The binder covers a largely helical surface of a glutathione S-transferase family protein from Hyphomicrobiales. Methionine, alanine, valine, leucine and cysteine make much of this surface nonpolar, though it also carries arginines and acidic residues. The binder is a 66-residue miniprotein that meets it with two helices and nearby loops.

Target sequence: MLLIGVNRSPYTRRVAMTLNIYRIPFEQRQLSGFGNRAEVRASNPLGRIPALVLDSGETLIDSDAIVDHLDETYGGDRPLTPRSGADRRAVLKVAAMMMGACEKCLHAAYEGNHRPPEKVHQPWIDDCMAQAAALTSRLAEQPFFEVAEP

Starting binder: MKNKSSKKNWGLVIVIFFSFAHWIQQEIDDLENSDDDDDDGKKRKKKRRQQKKKILIKLFKVFAKL

Modelled complex:
Amino acid sequence: MLLIGVNRSPYTRRVAMTLNIYRIPFEQRQLSGFGNRAEVRASNPLGRIPALVLDSGETLIDSDAIVDHLDETYGGDRPLTPRSGADRRAVLKVAAMMMGACEKCLHAAYEGNHRPPEKVHQPWIDDCMAQAAALTSRLAEQPFFEVAEP
Amino acid sequence: MKNKSSKKNWGLVIVIFFSFAHWIQQEIDDLENSDDDDDDGKKRKKKRRQQKKKILIKLFKVFAKL
């Protein structure tokens, strides 16, 4: 398998960790959607990382979809995500809130890091960081984190 | 006894935590280093960086409770 993406990307790391947990051998090309746009778009029409090229030659895109495929195919009796029911919904809800908070932080970082300084929209950055803080507070208060069923 | 039929596997959440924890730590480190290199160190720019760092530390602490 070929993993396309840079290790600085948390989405790329998510796929790499899943591959390692399932002990799937893979090679990696350290490509960024910012510095290697044409080459990334050859594998992913969205121009985003990560992308995973399967041994069949099929290319999967989007870290959620890639991890879901690995879970389905290699997860066996104990996948990273429960396969059905209320347990699956609970895990996916927490995961979505975590991913949402992280995405807001990433959007703020991209605006600050990848635009000319005079074009940076600081109120938008501040709003992204405030949304991340709000999501973080909601995560800390979620009953899904309680160990009520030891 | 009951660990087999109804136990939640939080593996997805754990992987998300570790994947973003490294990114959060890298962003905190970059914020500290960038402030040191800015000769025009504006007080407002430094305060914004400290506020951003505080939010990222809080996010890391919440994720670590998972």

All structures and outcomes here are computed, so experiments might show something different. Each mutant is compared with the parent sequence, meaning the best design so far, and substitutions always refer to the binder.

Binder Glu27, in helix 1, forms a salt bridge with target Arg8, while Val62, in helix 2, touches target Thr136, Leu139 and Ala140. Is E27M+V62T affinity-enhancing, affinity-reducing or neutral?

Prediction: Neutral, so the parent sequence stays. Met27 trades the salt bridge for contact with target Cys105, and Thr62 keeps target Leu139 and Ala140. New nonpolar contact may offset the lost charge pair.

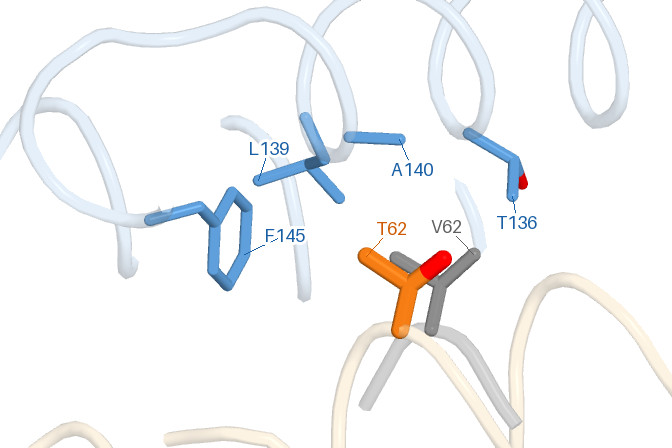
V62T is shown with the old side chain gray, the new one orange, and target Thr136, Leu139, Ala140 and Phe145 blue. Each close-up shows one of several predicted models, with close polar atoms joined by dashes; the text follows the consensus of the predictions, so the two can differ.

In helix 1, Phe17 only grazes target Met98, and Phe18 rests on target Met17. Would F17M+F18H hurt how the binder sticks?

Prediction: No, it should help, and this mutant becomes the parent sequence. The binder's new Met17 settles against target Met98, while His18 keeps the old contact. Flexible methionine may fit better than a rigid ring, although either substitution could be responsible.

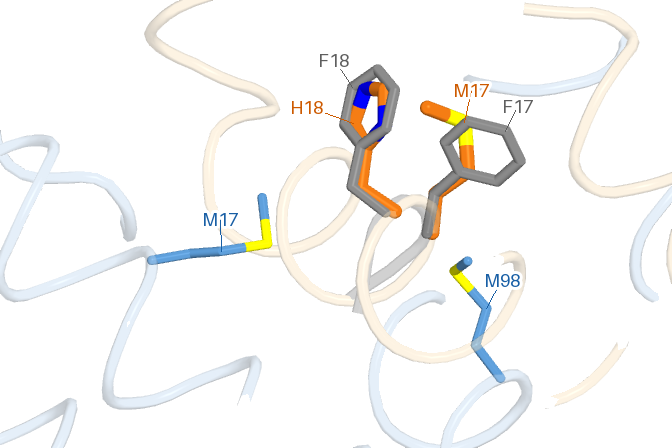
F17M+F18H is shown with target Met17 and Met98.

Loop residue Asn9 brushes target Leu80, Pro82 and Val91, and Phe63, in helix 2, lies against target Met98 and Cys102. What does N9K+F63Y do to the interaction?

Prediction: Nothing notable; the parent sequence stands. Lys9 forms a salt bridge with target Asp87, and Tyr63 hydrogen-bonds to the backbone of target Met98. These bonds may only repay the cost of displacing water from polar groups.

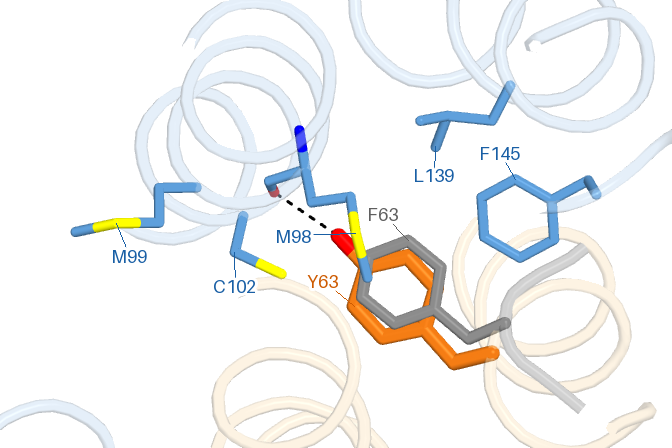
F63Y is shown with target Met98, Cys102 and Leu139.

Loop residue Lys8 hardly reaches target Arg78, Ser19 in helix 1 touches target Arg13 and Arg14, and Leu59 in helix 2 meets target Thr136. True or false: K8D+S19E+L59V binds less well than the parent sequence?

Prediction: True, by a wide margin, and it is dropped. The mutant has no reliable modelled placement, so contacts cannot explain the loss or single out a substitution.

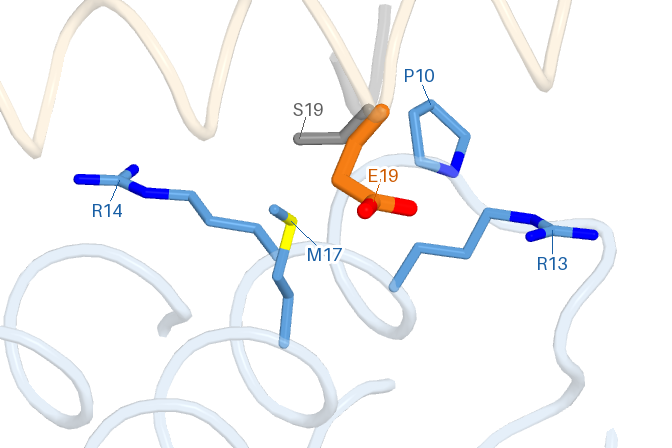
S19E is shown with target Pro10, Arg13, Arg14 and Met17.

Loop residue Trp10 covers a target patch including Val91, Val94 and Phe144, and Val13, in helix 1, touches target Val94, Met98 and Phe144. Does W10M+V13F weaken or strengthen binding?

Prediction: It weakens binding greatly and is discarded. No dependable bound structure emerges. Removing a broad ring while enlarging its neighbour could spoil the fit, but that is conjecture.

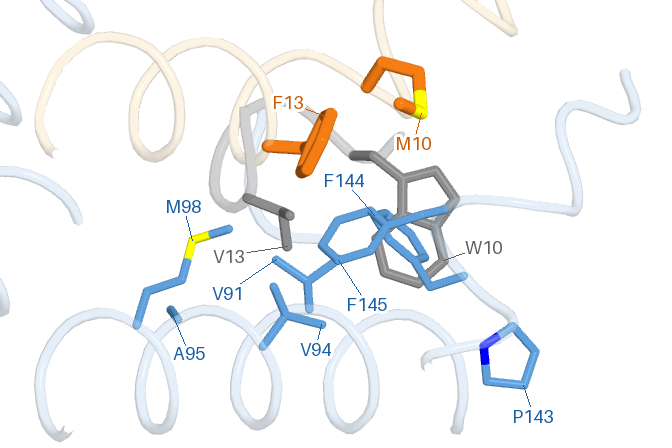
W10M+V13F is shown with target Val91, Val94, Met98 and Phe144.

Asn3, near the binder's N-terminus, skims target Glu149, while Val62 sits against target Thr136, Leu139 and Phe145. Does N3L+V62Q strengthen binding?

Prediction: No, binding gets weaker, and the parent sequence stays. Leu3 scarcely meets the target, and Gln62 hydrogen-bonds to target Thr136 and Ser137. Those bonds probably fail to replace valine's nonpolar packing, some of which the smaller threonine preserves.

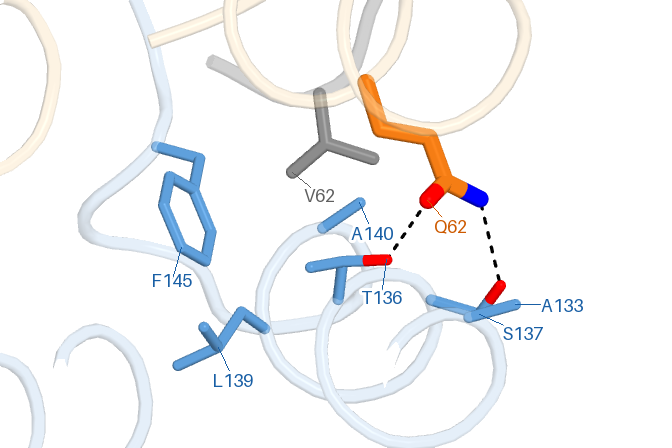
V62Q is shown with target Thr136, Ser137, Leu139 and Phe145.

Trp23, in helix 1, spans target Pro10, Cys105, Leu106 and Ala109, and Phe63 touches target Met98 and Cys102. Would you class W23F+F63Y as affinity-enhancing, affinity-reducing or neutral?

Prediction: Neutral, and it is not kept. Phe23 contacts target Pro10, Cys102 and Leu106, while Tyr63 again bonds to the backbone of target Met98. Both sites seem to accept another aromatic ring.

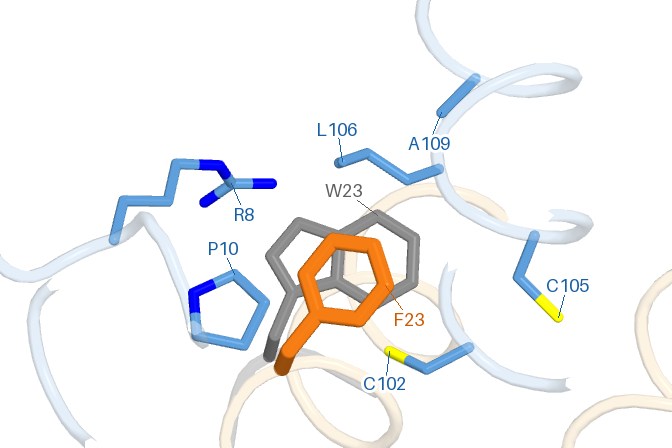
W23F is shown with target Pro10, Cys102, Cys105, Leu106 and Ala109.

His22, in helix 1, hydrogen-bonds to target Arg13. In helix 2, Ile55 touches target Met129 and Ala133, and Lys58 grazes target Ala133, Thr136 and Ser137. Would H22P+I55V+K58N hurt binding?

Prediction: No, it should help, and all three are carried forward. Pro22 rests on target Arg13, Val55 adds target Ala132, and Asn58 only brushes target Thr136. Binder Ile24 and Leu59 gain target Cys102 and Ala101, respectively. Smaller side chains may let the helices settle differently, even though proline usually strains a helix.

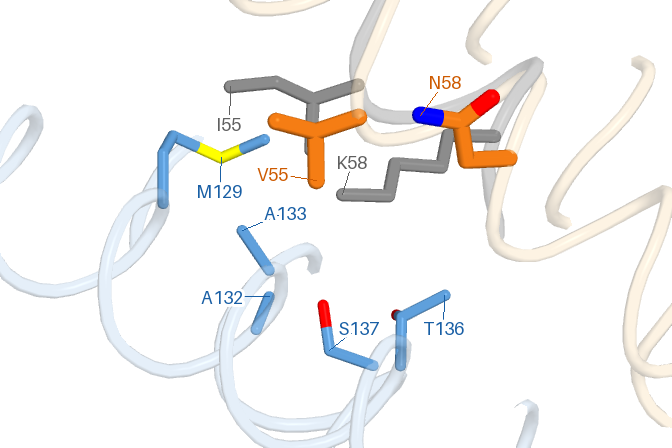
I55V+K58N is shown with target Met129, Ala132, Ala133 and Thr136.

Leu12, early in helix 1, shares a backbone hydrogen bond with target Leu80 and touches target Thr81, Val91 and Ala95. Leu59 meets target Ala101 and Thr136. What does L12V+L59I do to the interaction?

Prediction: It loosens the interaction and is set aside. Val12 keeps the backbone bond but packs only against target Leu80, and Ile59 loses target Ala101. Both new side chains branch close to the backbone and may lack leucine's reach.

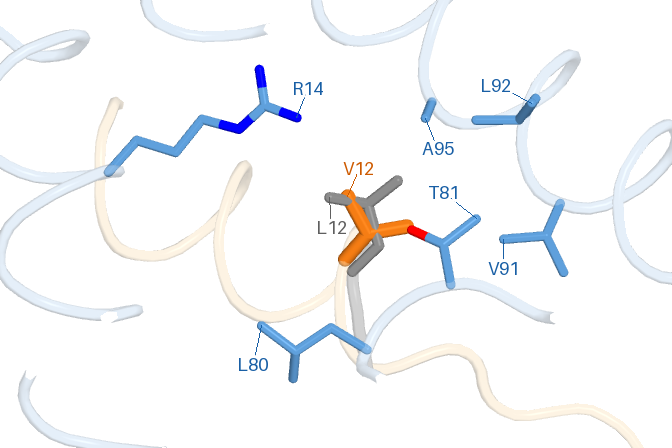
L12V is shown with target Leu80, Thr81, Val91 and Ala95.

Binder Val13 contacts target Val94 and Met98, and binder Phe63 contacts target Met98 and Cys102. True or false: with V13A+F63N, the binder no longer holds the target as well?

Prediction: True, it binds far less well, and the parent sequence remains. Ala13 hardly reaches valine's partners, and Asn63 makes no lasting contact. Stripping nonpolar bulk from around target Met98 is the likely cause.

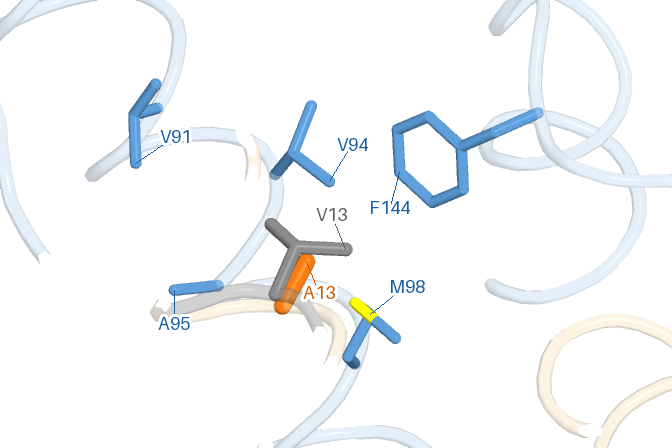
V13A is shown with target Val94, Ala95 and Met98.

Binder Ser19 lies against target Arg13 and Arg14, and Arg48, in helix 2, touches target Gln122. Does S19Y+R48H weaken or strengthen binding?

Prediction: Neither; it is steady, and the parent sequence is unchanged. The binder shifts, placing Tyr19 on target Pro10 and Arg13, and His48 on target Ala108, Ile125 and Met129. Binder Phe20 swaps partners, so gains and losses may cancel.

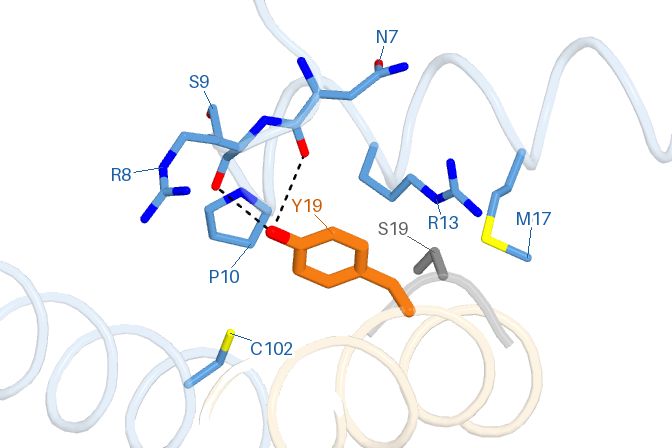
S19Y is shown with target Pro10, Arg13, Met17 and Cys102.

Binder Ser19 still touches target Arg13 and Arg14, while Lys52, in helix 2, leans on target Met129. Does S19M+K52E strengthen binding?

Prediction: Yes, greatly, giving a new parent sequence. The binder shifts, and Met19 reaches target Pro10, Arg14, Met99 and Cys102, while Glu52 stays on target Met129. Binder Phe20 and Trp23 gain the same contacts as in the previous mutant. That points to methionine filling a nonpolar recess as the likelier explanation, although K52E may contribute.

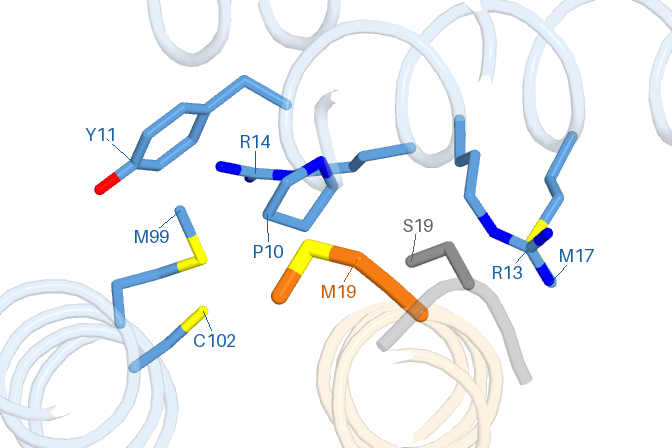
S19M is shown with target Pro10, Arg14, Met99 and Cys102.

Binder Pro22 now only skims target Arg13, and Glu52 rests on target Met129. Is P22A+E52L affinity-enhancing, affinity-reducing or neutral?

Prediction: Affinity-enhancing, and both substitutions are kept. Ala22 sits against target Arg13, and Leu52 against target Met129. Alanine probably suits the helix better than proline, and leucine is a more natural partner for methionine than a charged side chain is.

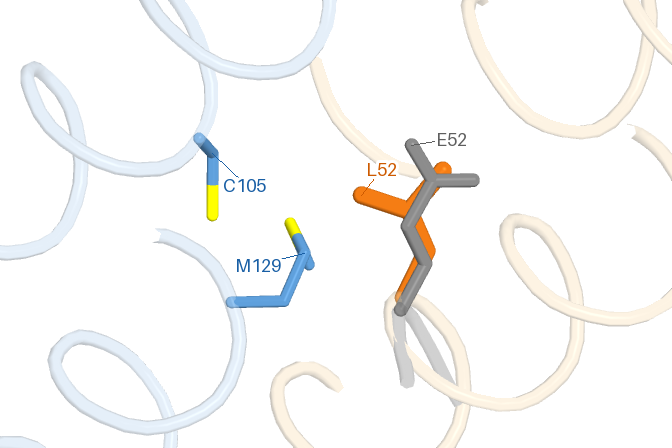
E52L is shown with target Cys105 and Met129.

Binder Asn58 now hydrogen-bonds to target Thr136 and the backbone of target Ala133, while Leu59 touches target Met98. Would N58Y+L59R hurt how the binder sticks?

Prediction: Yes, it is expected to hurt, and the mutant is dropped. Tyr58 contacts target Met98 and Thr136 without those bonds, and Arg59 finds no stable partner. Lost hydrogen bonds and a charge facing nonpolar surface may both matter.

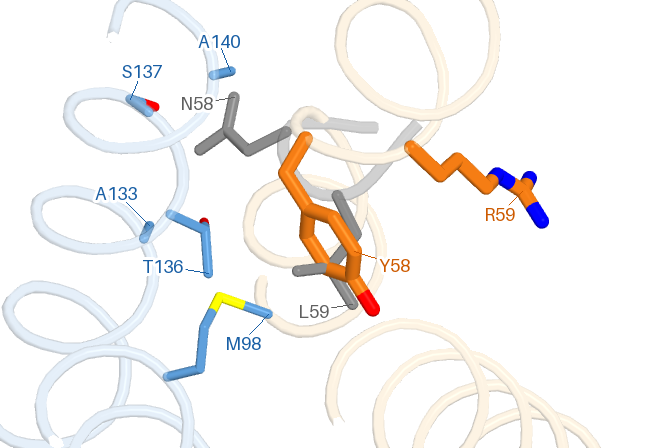
N58Y+L59R is shown with target Met98, Ala133, Thr136 and Ser137.

Along helix 1, Val13 touches target Val94 and Ala95, Glu27 and Asp30 form salt bridges with target Arg8, and Glu27 also bonds to target Asn113. What does V13W+E27W+D30Q do to the interaction?

Prediction: It loosens the interaction severely and is discarded. Trp13 meets target Val94, Phe144 and Phe145, while binder Trp10 loses target Val91 and Val94. Trp27 lies on target Cys105, Ala108 and Ala109, and Gln30 has no lasting contact. Crowding near position 13 and the loss of both salt bridges plausibly outweigh the new packing.

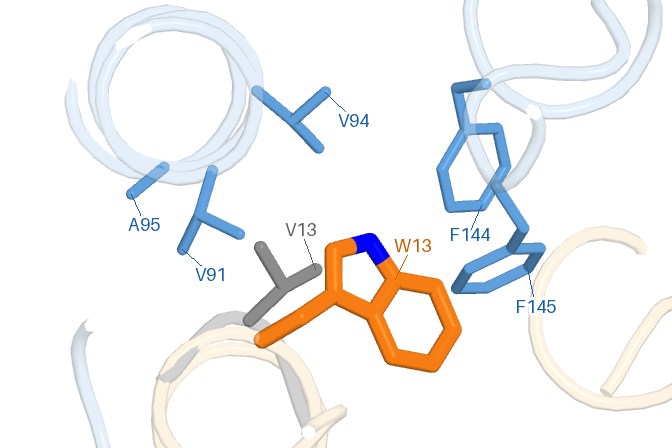
V13W is shown with target Val94, Ala95, Phe144 and Phe145.

Leu31, in helix 1, grazes target Asn113, and the binder's terminal Leu66 lies on target Phe144 and Phe145. True or false: L31H+L66K binds less well than the parent sequence?

Prediction: True, so the parent sequence stays. His31 hydrogen-bonds to target Asn113, but Lys66 leaves the two rings. The new bond probably cannot repay that lost hydrophobic contact.

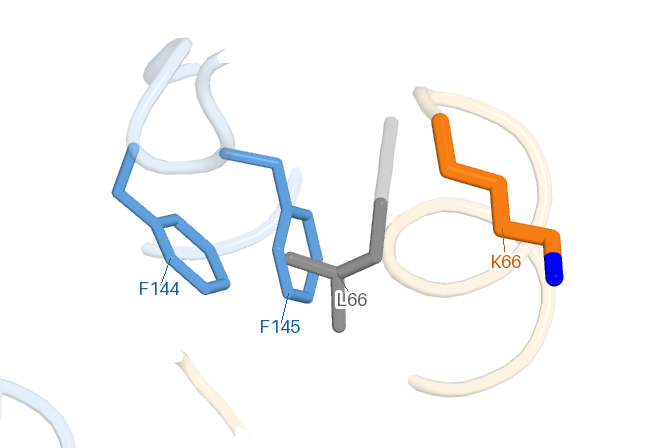
L66K is shown with target Phe144 and Phe145.

The best design overall comes from the P22A+E52L mutant. Relative to the start it carries F17M+F18H+S19M+H22A+K52L+I55V+K58N, and it is predicted to bind far better.

Final binder: MKNKSSKKNWGLVIVIMHMFAAWIQQEIDDLENSDDDDDDGKKRKKKRRQQLKKVLINLFKVFAKL

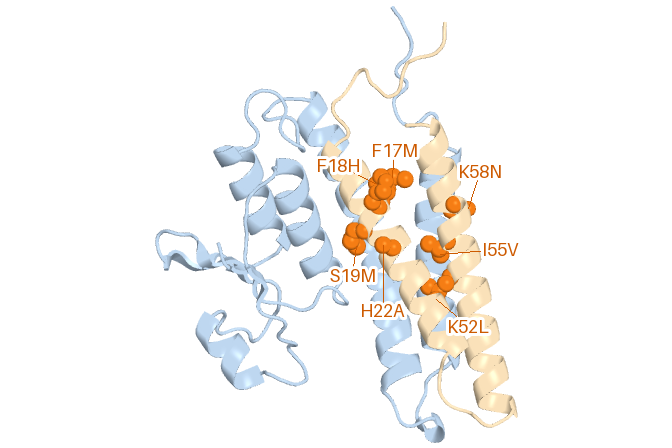
The whole final complex is shown with the target pale blue, the binder pale orange, and side chains that differ from the start as orange spheres.

Against this target, the predictions favor a closely fitted nonpolar core, though substitutions made together leave individual roles inferred. On helix 1, they favor Leu12 and Val13 by target Ala95, Met17 on target Met98, and flexible Met19 reaching target Met99 and Cys102. Binder Trp10, Ile16, Phe20 and an aromatic ring at 23 extend this face. Toward the binder's other end, they favor leucines at 52, 59 and 66, compact side chains at 55 and 62, and an aromatic ring at 63.

Around that core, the favored design has helix-friendly Ala22, Asn58 bonding to target Thr136, and acidic residues at 27 and 30 facing target Arg8, although methionine appears tolerated at 27. The predictions argue against resizing binder Val13, replacing Leu12 or Leu59, or trading nonpolar packing at 62, 63 or 66 for an amide or a charge.